Side-chain replacements in a nanobody directed at a polymerase beta nucleotidyltransferase domain

The target is a polymerase beta nucleotidyltransferase domain-containing protein from Bacillota: MLQWKIFSEPFMNANRIFPLQQKRVKQMVDYLSQDPNVQSITIFGSSITPQCHNESDLDMYVEIKEDKRFIHTYFDFLYDLWTNYTVDDQMLKEIQTKGVKVYERDAAG

The starting nanobody, numbered sequentially along its chain, is: QVQLVESGGALVQPGGSLRLSCAASGFDVDEVSVRWYRQAPGKEREWVAGMNSGVPYTSYEDSVKGRFTISRDDARNTVYLQMNSLKPEDTAVYYCNVKYSGEYWGQGTQVTVSS

Co-folded model of the target and the binder:
């Protein structure tokens, strides 16, 4: 399991995210976690590998309660976002096998 | 079903302009990032431009900055690539790409820049 030094503000499993992507993930976690529909956020693809580079996309899987469109806001990077309502079976298998959870809503309160 | 259809490719002289279209169905273009790629004969497919979902951020490969502009018409569910000051090295098949339920590509549109 690859681990890196943390260069961002802290979030769950930040040491498993390629350093260039850590601040971007933190921004997404901070934004998306404010929406009570969002239950968890998982990072997959190149952002969790040593092949990540400056132009790599940020690939995210977001588990949501209801199939609602996200409220849009500005980010100065490209990203791809799937939900439990949009992901296909092959991609979900990759996410479940290799993905790194970076946010999970506390169900117990 | 998710479908992407590129159009607008043509033969054009150097210095000319073209506008490519990527008409999407099966999803809304403002919900995903949309990217343009191109592939010249005998070369690997290369990224050209991208646009975020929602409130858009746009990004371009260095060789096309200032000449190409990606844009979106949400009402027509269509993404555009405005190509100005075209050069022979821009000759390629141009593809639009989205990652929605999976990764999808159009069939491509041929752009040829030749005198």

All structures and effects described here come from computational prediction, and none is measured.

The first mutant, G50A+G54L, enlarges two CDR2 glycines that only graze target L78 and H72, respectively. After these replacements, the binder is predicted to hold the target far more loosely than the starting design does. No reliable pose emerges, perhaps because the loop needs a glycine's small size or flexibility at one of these sites. The starting sequence remains the working design.

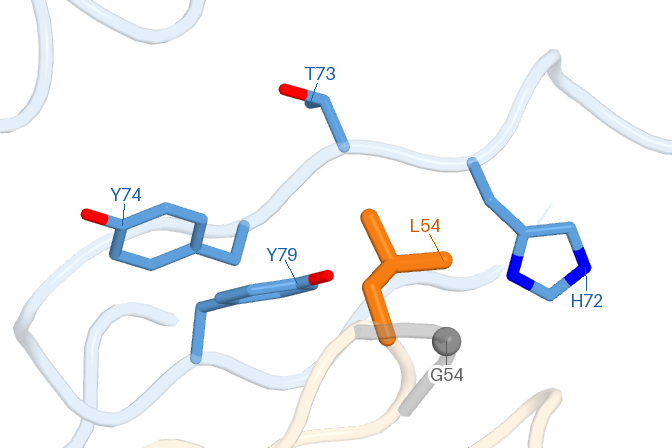
G54L near target H72, T73, Y74 and Y79, with the old side chain in gray, the new one in orange and target residues in blue. The close-ups each come from a single predicted structure, whose polar contacts are dashed; some don't hold up in repeat predictions, and the text doesn't count them.

E31R+N52D alters a CDR1 glutamate that pairs with target R69 and a CDR2 asparagine that hydrogen-bonds to the target backbone at F75, F77 and Y79. Modelling suggests much poorer binding, with no dependable pose. Either replacement could be responsible: arginine would face a like charge, and aspartate lacks asparagine's hydrogen-bond donor.

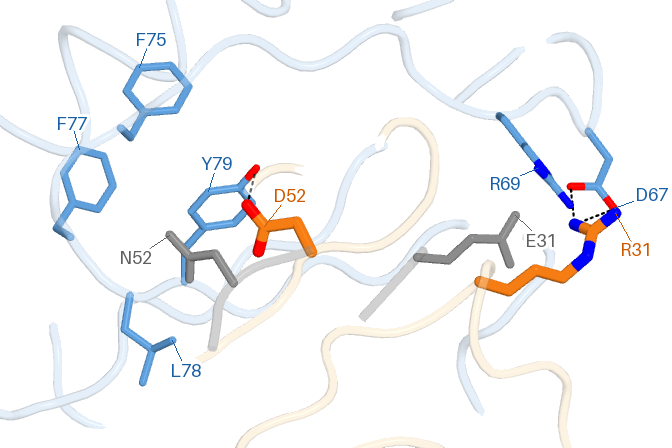
N52D and E31R with target R69, F75, F77, L78 and Y79.

In M51F+S101M, the original CDR2 methionine brushes target L78, while the CDR3 serine bonds backbone to backbone with target D88. The variant looks like a far worse binder in the prediction. It cannot be placed with confidence, and the old contacts do not explain why.

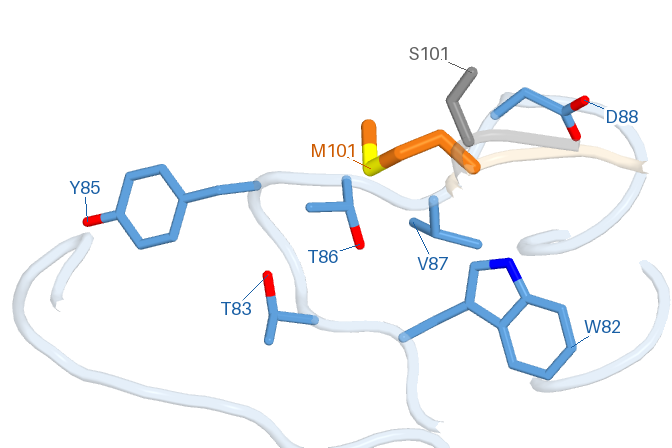
S101M overlaid on the earlier design's pose, near target W82, T86 and D88.

S33Y replaces a CDR1 serine that hydrogen-bonds to the backbone of target Y79. The complex is predicted to be much weaker than that of the working design. No credible pose is found, and the likeliest reason is that an aromatic ring cannot fit so close to the target's main chain.

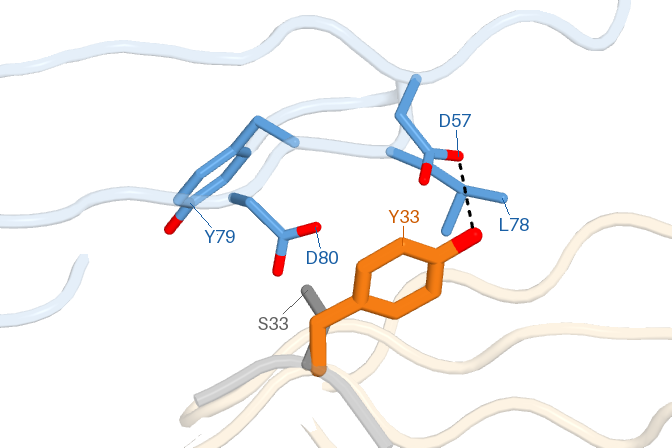
S33Y beside target D57, L78, Y79 and D80.

D28M+Y57R changes a CDR1 aspartate with no steady contact and a CDR2 tyrosine lying along target Y74 through L78. With both replacements, the binder is expected to grip far more loosely. Its position is unresolved, plausibly because arginine is a poor substitute for a ring on this largely hydrophobic stretch, although D28M may contribute.

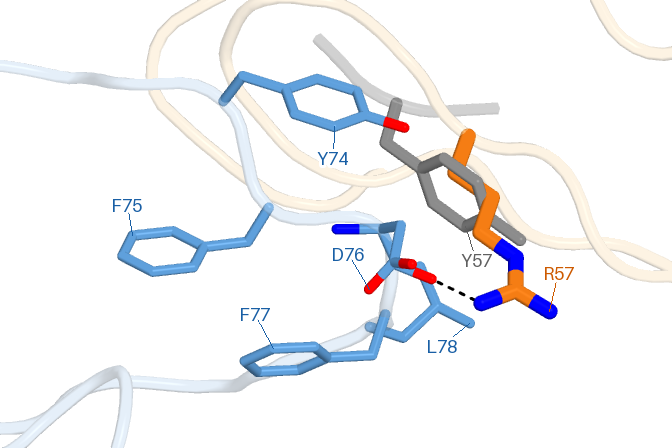
Y57R against target Y74, F75, D76, F77 and L78.

G54D+S101R puts charges at the glycine near target H72 and the serine bonded to target D88. The calculation suggests poorer binding. Binder D54 engages target R69 and H72, while binder R101 bonds to the backbone of target Y85 and rests on T86. However, the backbone bond to target D88 disappears, as do the links from binder E31, N52 and V55 to target R69, F75 and T73, respectively. The new contacts seem to displace better ones.

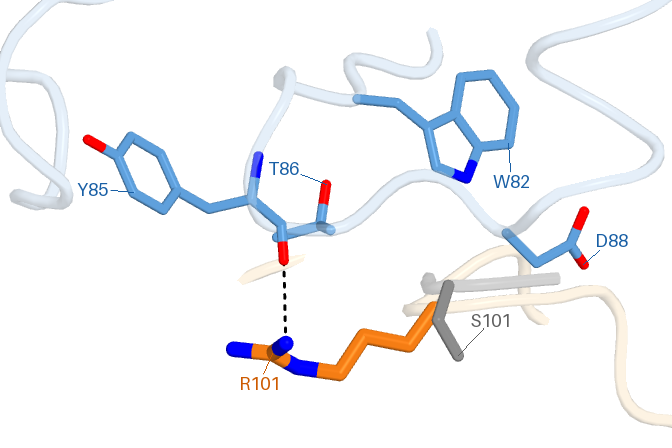
S101R among target W82, Y85, T86 and D88.

K99W removes a CDR3 lysine that forms salt bridges with target D57, D59 and D80 and lies against W82. This mutant is modelled as a far worse binder, without a trustworthy pose. Tryptophan is bulky and neutral, so it probably leaves the clustered aspartates short of a countercharge.

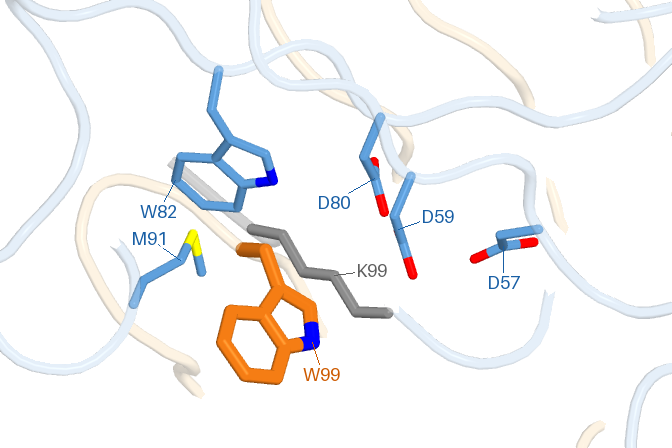
K99W with target D57, D59, D80 and W82.

N52G+G54A strips away the asparagine that bonds to the target backbone and adds a methyl group near target H72. The computed complex is much less tight, and its geometry is uncertain. Loss of the asparagine's hydrogen bonds is a reasonable explanation, but G54A cannot be excluded.

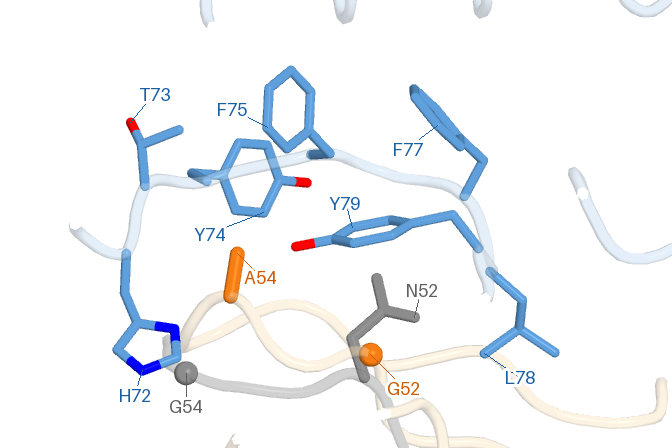
N52G and G54A near target H72, F75, F77 and Y79.

E31K+V55L changes the partner of target R69 and a CDR2 valine resting on target T73 and Y74. After these replacements, the predicted hold is far looser, and no pose is convincing. Repulsion from target R69 would fit both this result and the one involving E31R, though neither isolates position 31.

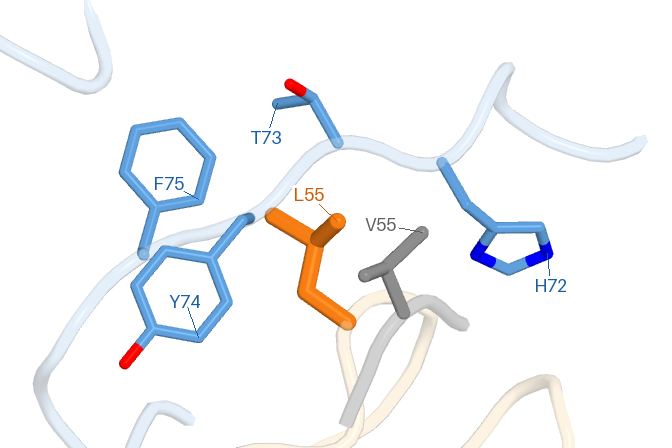
V55L superimposed on the earlier design's pose, beside target H72, T73, Y74 and F75.

S53P+V55P replaces a CDR2 serine hydrogen-bonded to target Y79, along with the valine on target T73 and Y74. Modelling suggests much better binding. Binder P53 now packs against target H72 and Y79, and P55 against target H72, T73 and Y74. The prolines may stiffen the loop in a suitable shape while offering nonpolar faces to the aromatic rings, though their shares cannot be separated. This mutant becomes the working design.

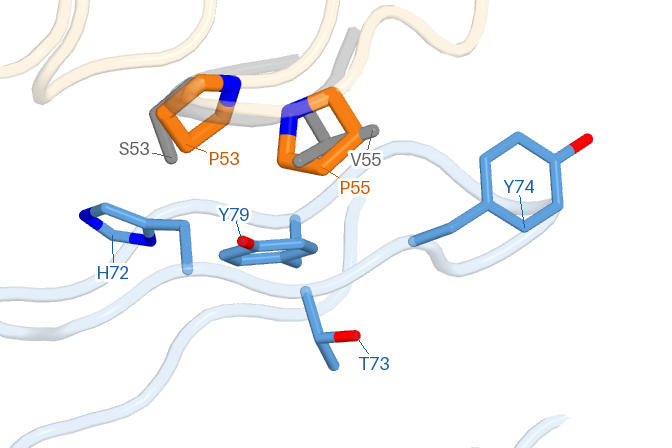
V55P and S53P with target H72, T73, Y74 and Y79.

Y57K+Y100L exchanges two tyrosines. Binder Y57 covers target Y74 through L78, now also bonding to the D76 backbone, and Y100 in CDR3 rests on target T86 and bonds through its backbone to W82. The variant looks like a far worse binder in the model. Binder K57 gains a salt bridge with target D76 but leaves F75 and L78, and binder L100 keeps the backbone bond but leaves target T86. Binder K99 and S101 also lose their links to target D59 and D88. An added charge pair apparently cannot repay these losses.

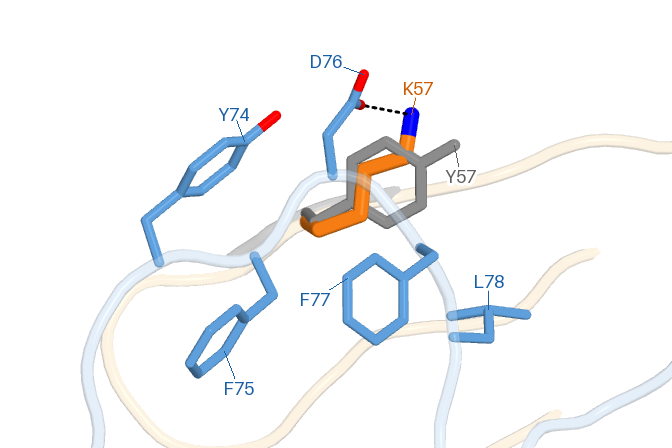
Y57K along target Y74, F75, D76, F77 and L78.

R35E+Y100R alters the CDR1 arginine paired with target D57 and D80, together with the tyrosine on target T86. The resulting complex is predicted to be much weaker, with no settled arrangement. A glutamate facing the aspartates would probably be repelled, and removing the tyrosine may add to the cost.

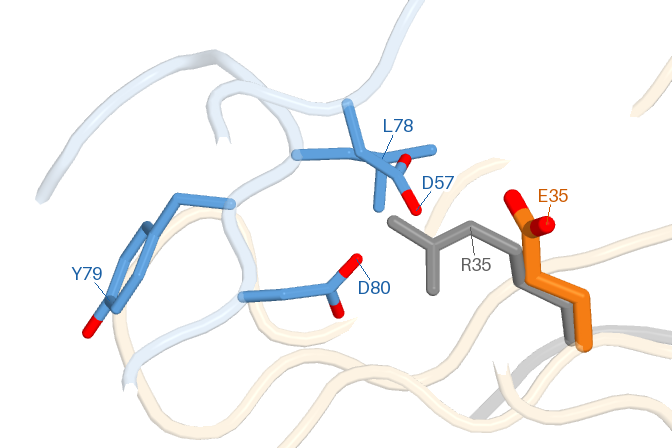
R35E near target D57, Y79 and D80.

N52R+Y100N again changes the asparagine on the target backbone and the tyrosine on target T86. The binder is then expected to hold on far more loosely, and its pose is indeterminate. Arginine may be too long to reproduce the asparagine's close hydrogen bonds, but its effect is confounded with that of Y100N.

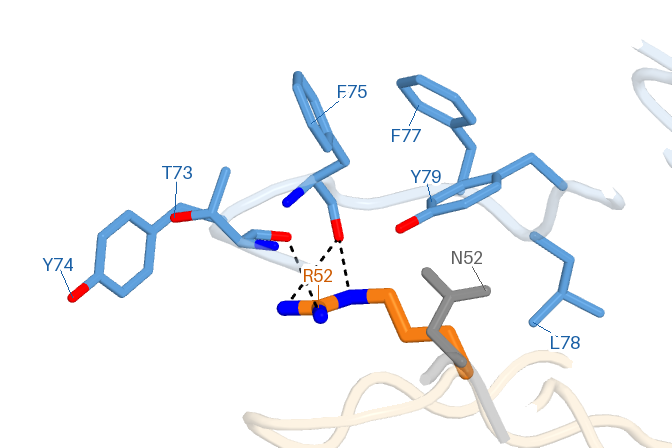
N52R beside target F75, F77, L78 and Y79.

G54N+K99I replaces the glycine near target H72 and the lysine in the target's aspartate cluster. The calculation points to much poorer binding. Binder N54 still only skims H72, while I99 packs on target D80 and W82 without any salt bridge. Binder R35 and S59 gain hydrogen bonds, but D30, N52 and P55 lose contact with target R69, F75 and H72, respectively. As with K99W, the missing positive charge is a likely cause.

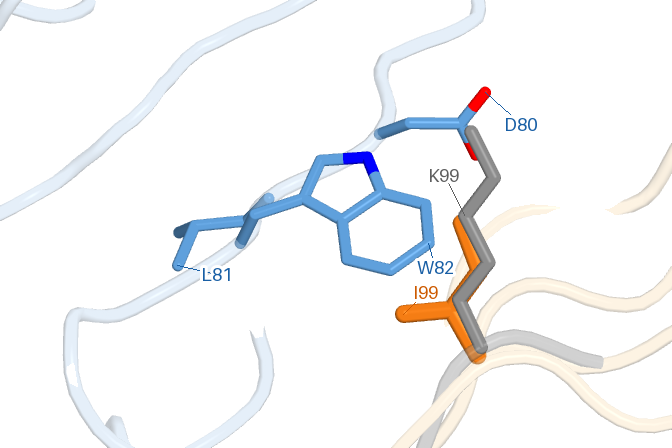
K99I with target D80, L81 and W82, the old binder laid onto the new pose.

G102R adds a side chain to a CDR3 glycine in marginal contact with target W82 and D88. The variant looks like a better binder in the prediction. The arginine lies against target D88 and forms a salt bridge, presumably exploiting an acidic group that glycine could not engage. The replacement enters the working design.

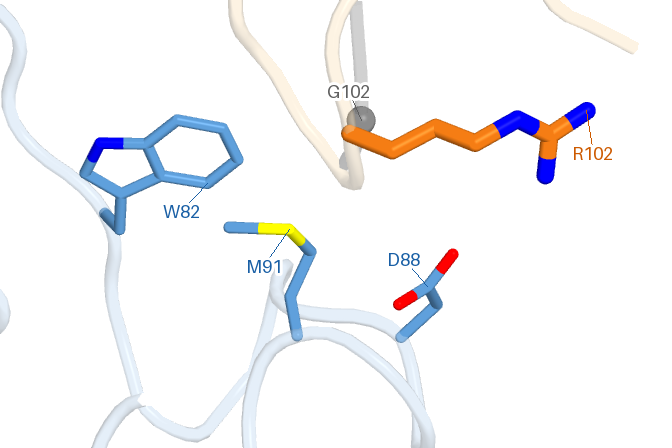
G102R near target W82, D88 and M91.

E31L+Y57W changes the glutamate that pairs with target R69 and now bonds to H72, plus the tyrosine along target Y74 through L78. The modelled complex is about as tight as that of the working design. Binder L31 still packs on target R69 and W57 covers the same stretch, although both lose their polar links. Binder N52 also loses its bond to target Y79, and P55 its contact with target H72. Preserved packing may be enough here, unless opposing effects cancel. The pair is not retained.

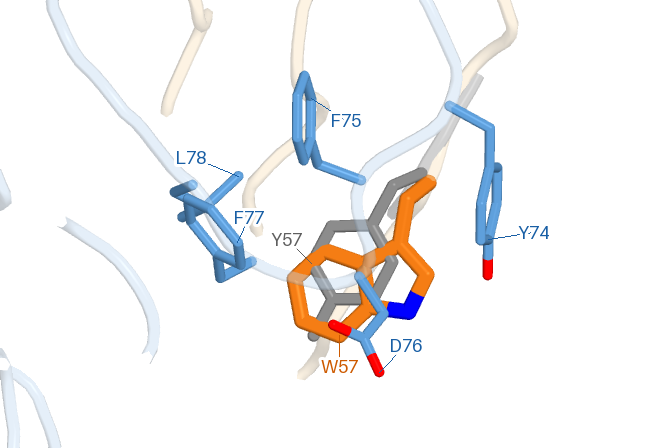
Y57W against target Y74, F75, D76, F77 and L78.

S33A+M51V shrinks the serine bonded to the backbone of target Y79 and the methionine at the edge of target L78. After these replacements, the binder is predicted to hold on more tightly. Both new residues touch the target only lightly. Binder S59 gains packing on target L78, while E31 and N52 lose hydrogen bonds to target H72 and F75. These contacts do not clearly explain the gain, though smaller side chains may let the binder seat better. Both replacements are carried forward.

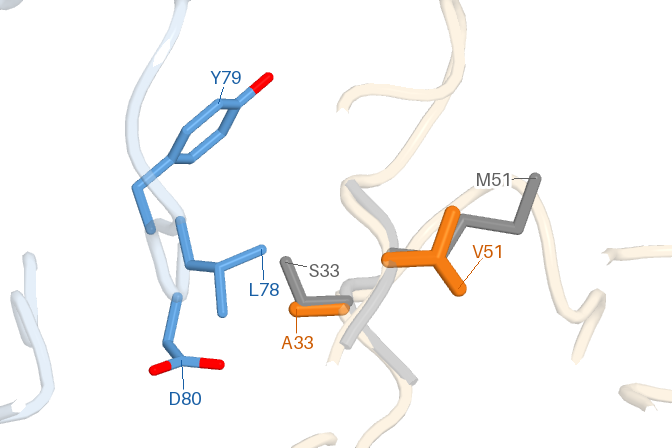
S33A and M51V near target L78, Y79 and D80.

D30N+R102K alters a CDR1 aspartate paired with target R69 and the added arginine, which in the current model only brushes target W82, D88 and M91. Modelling suggests essentially unchanged binding. Binder K102 sits just as lightly, N30 gives up the salt bridge and skims target H72, and E31 regains its bond to that histidine. Neighbouring acidic residues on the binder may make D30 dispensable. The working design stays as it is.

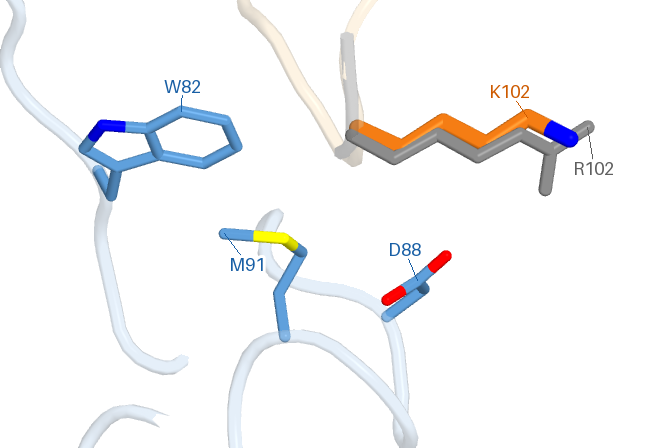
R102K with target W82, D88 and M91.

R35Y+Y100N replaces the arginine paired with target D57 and D80 and the tyrosine on target T86. The variant is predicted to be a worse binder. Binder Y35 hydrogen-bonds to the same aspartates, N100 has no steady contact, and K99 loses its salt bridge with target D59. Neutral hydrogen bonds probably serve this acidic patch less well than a charge, though the lost packing may also matter.

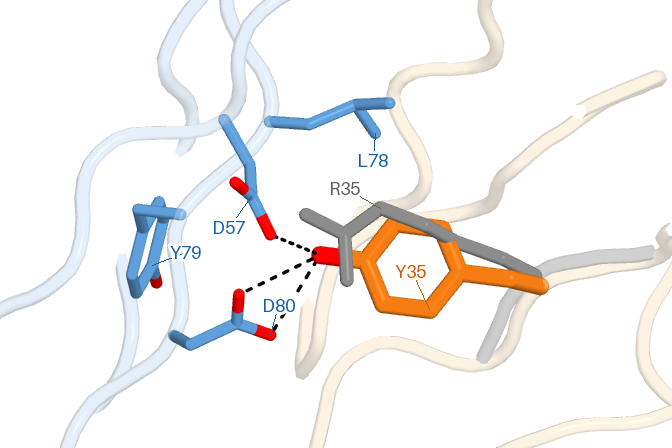
R35Y beside target D57, L78, Y79 and D80.

The best design overall carries S33A+M51V+S53P+V55P+G102R. It has a confidently modelled interface and is predicted to bind far better than the starting nanobody.

Its sequence is: QVQLVESGGALVQPGGSLRLSCAASGFDVDEVAVRWYRQAPGKEREWVAGVNPGPPYTSYEDSVKGRFTISRDDARNTVYLQMNSLKPEDTAVYYCNVKYSREYWGQGTQVTVSS

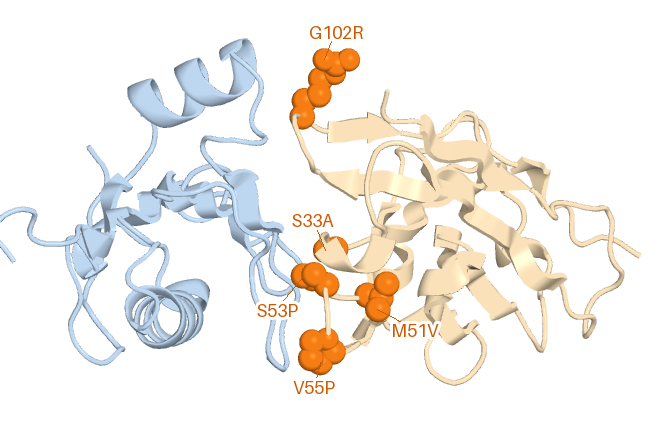
The final complex, with the target in pale blue, the binder in pale orange and the side chains that differ from the start as orange spheres.

The predictions favor a binder that brings positive charge to the target's D57, D59 and D80 cluster, through K99 and R35, and fits closely along target H72 through Y79. On that stretch they favor prolines at binder positions 53 and 55, tested only together, an asparagine at 52 to bond with the backbone, and an aromatic ring at 57. In CDR3 they favor keeping Y100 on target T86 and S101 beside target D88. A basic residue at 102 is also preferred, although its salt bridge does not persist in the final model. Binder D28, D30 and E31 surround target R69, but neutral residues appear tolerable at 30 or 31.

The predictions argue against bulk at binder position 33, where a small side chain suits, and against losing the charge at 99. On the weaker evidence of paired replacements, they also disfavor positive residues at 31 or 57, loss of the arginine at 35, and any of the tested substitutes for N52 or G54.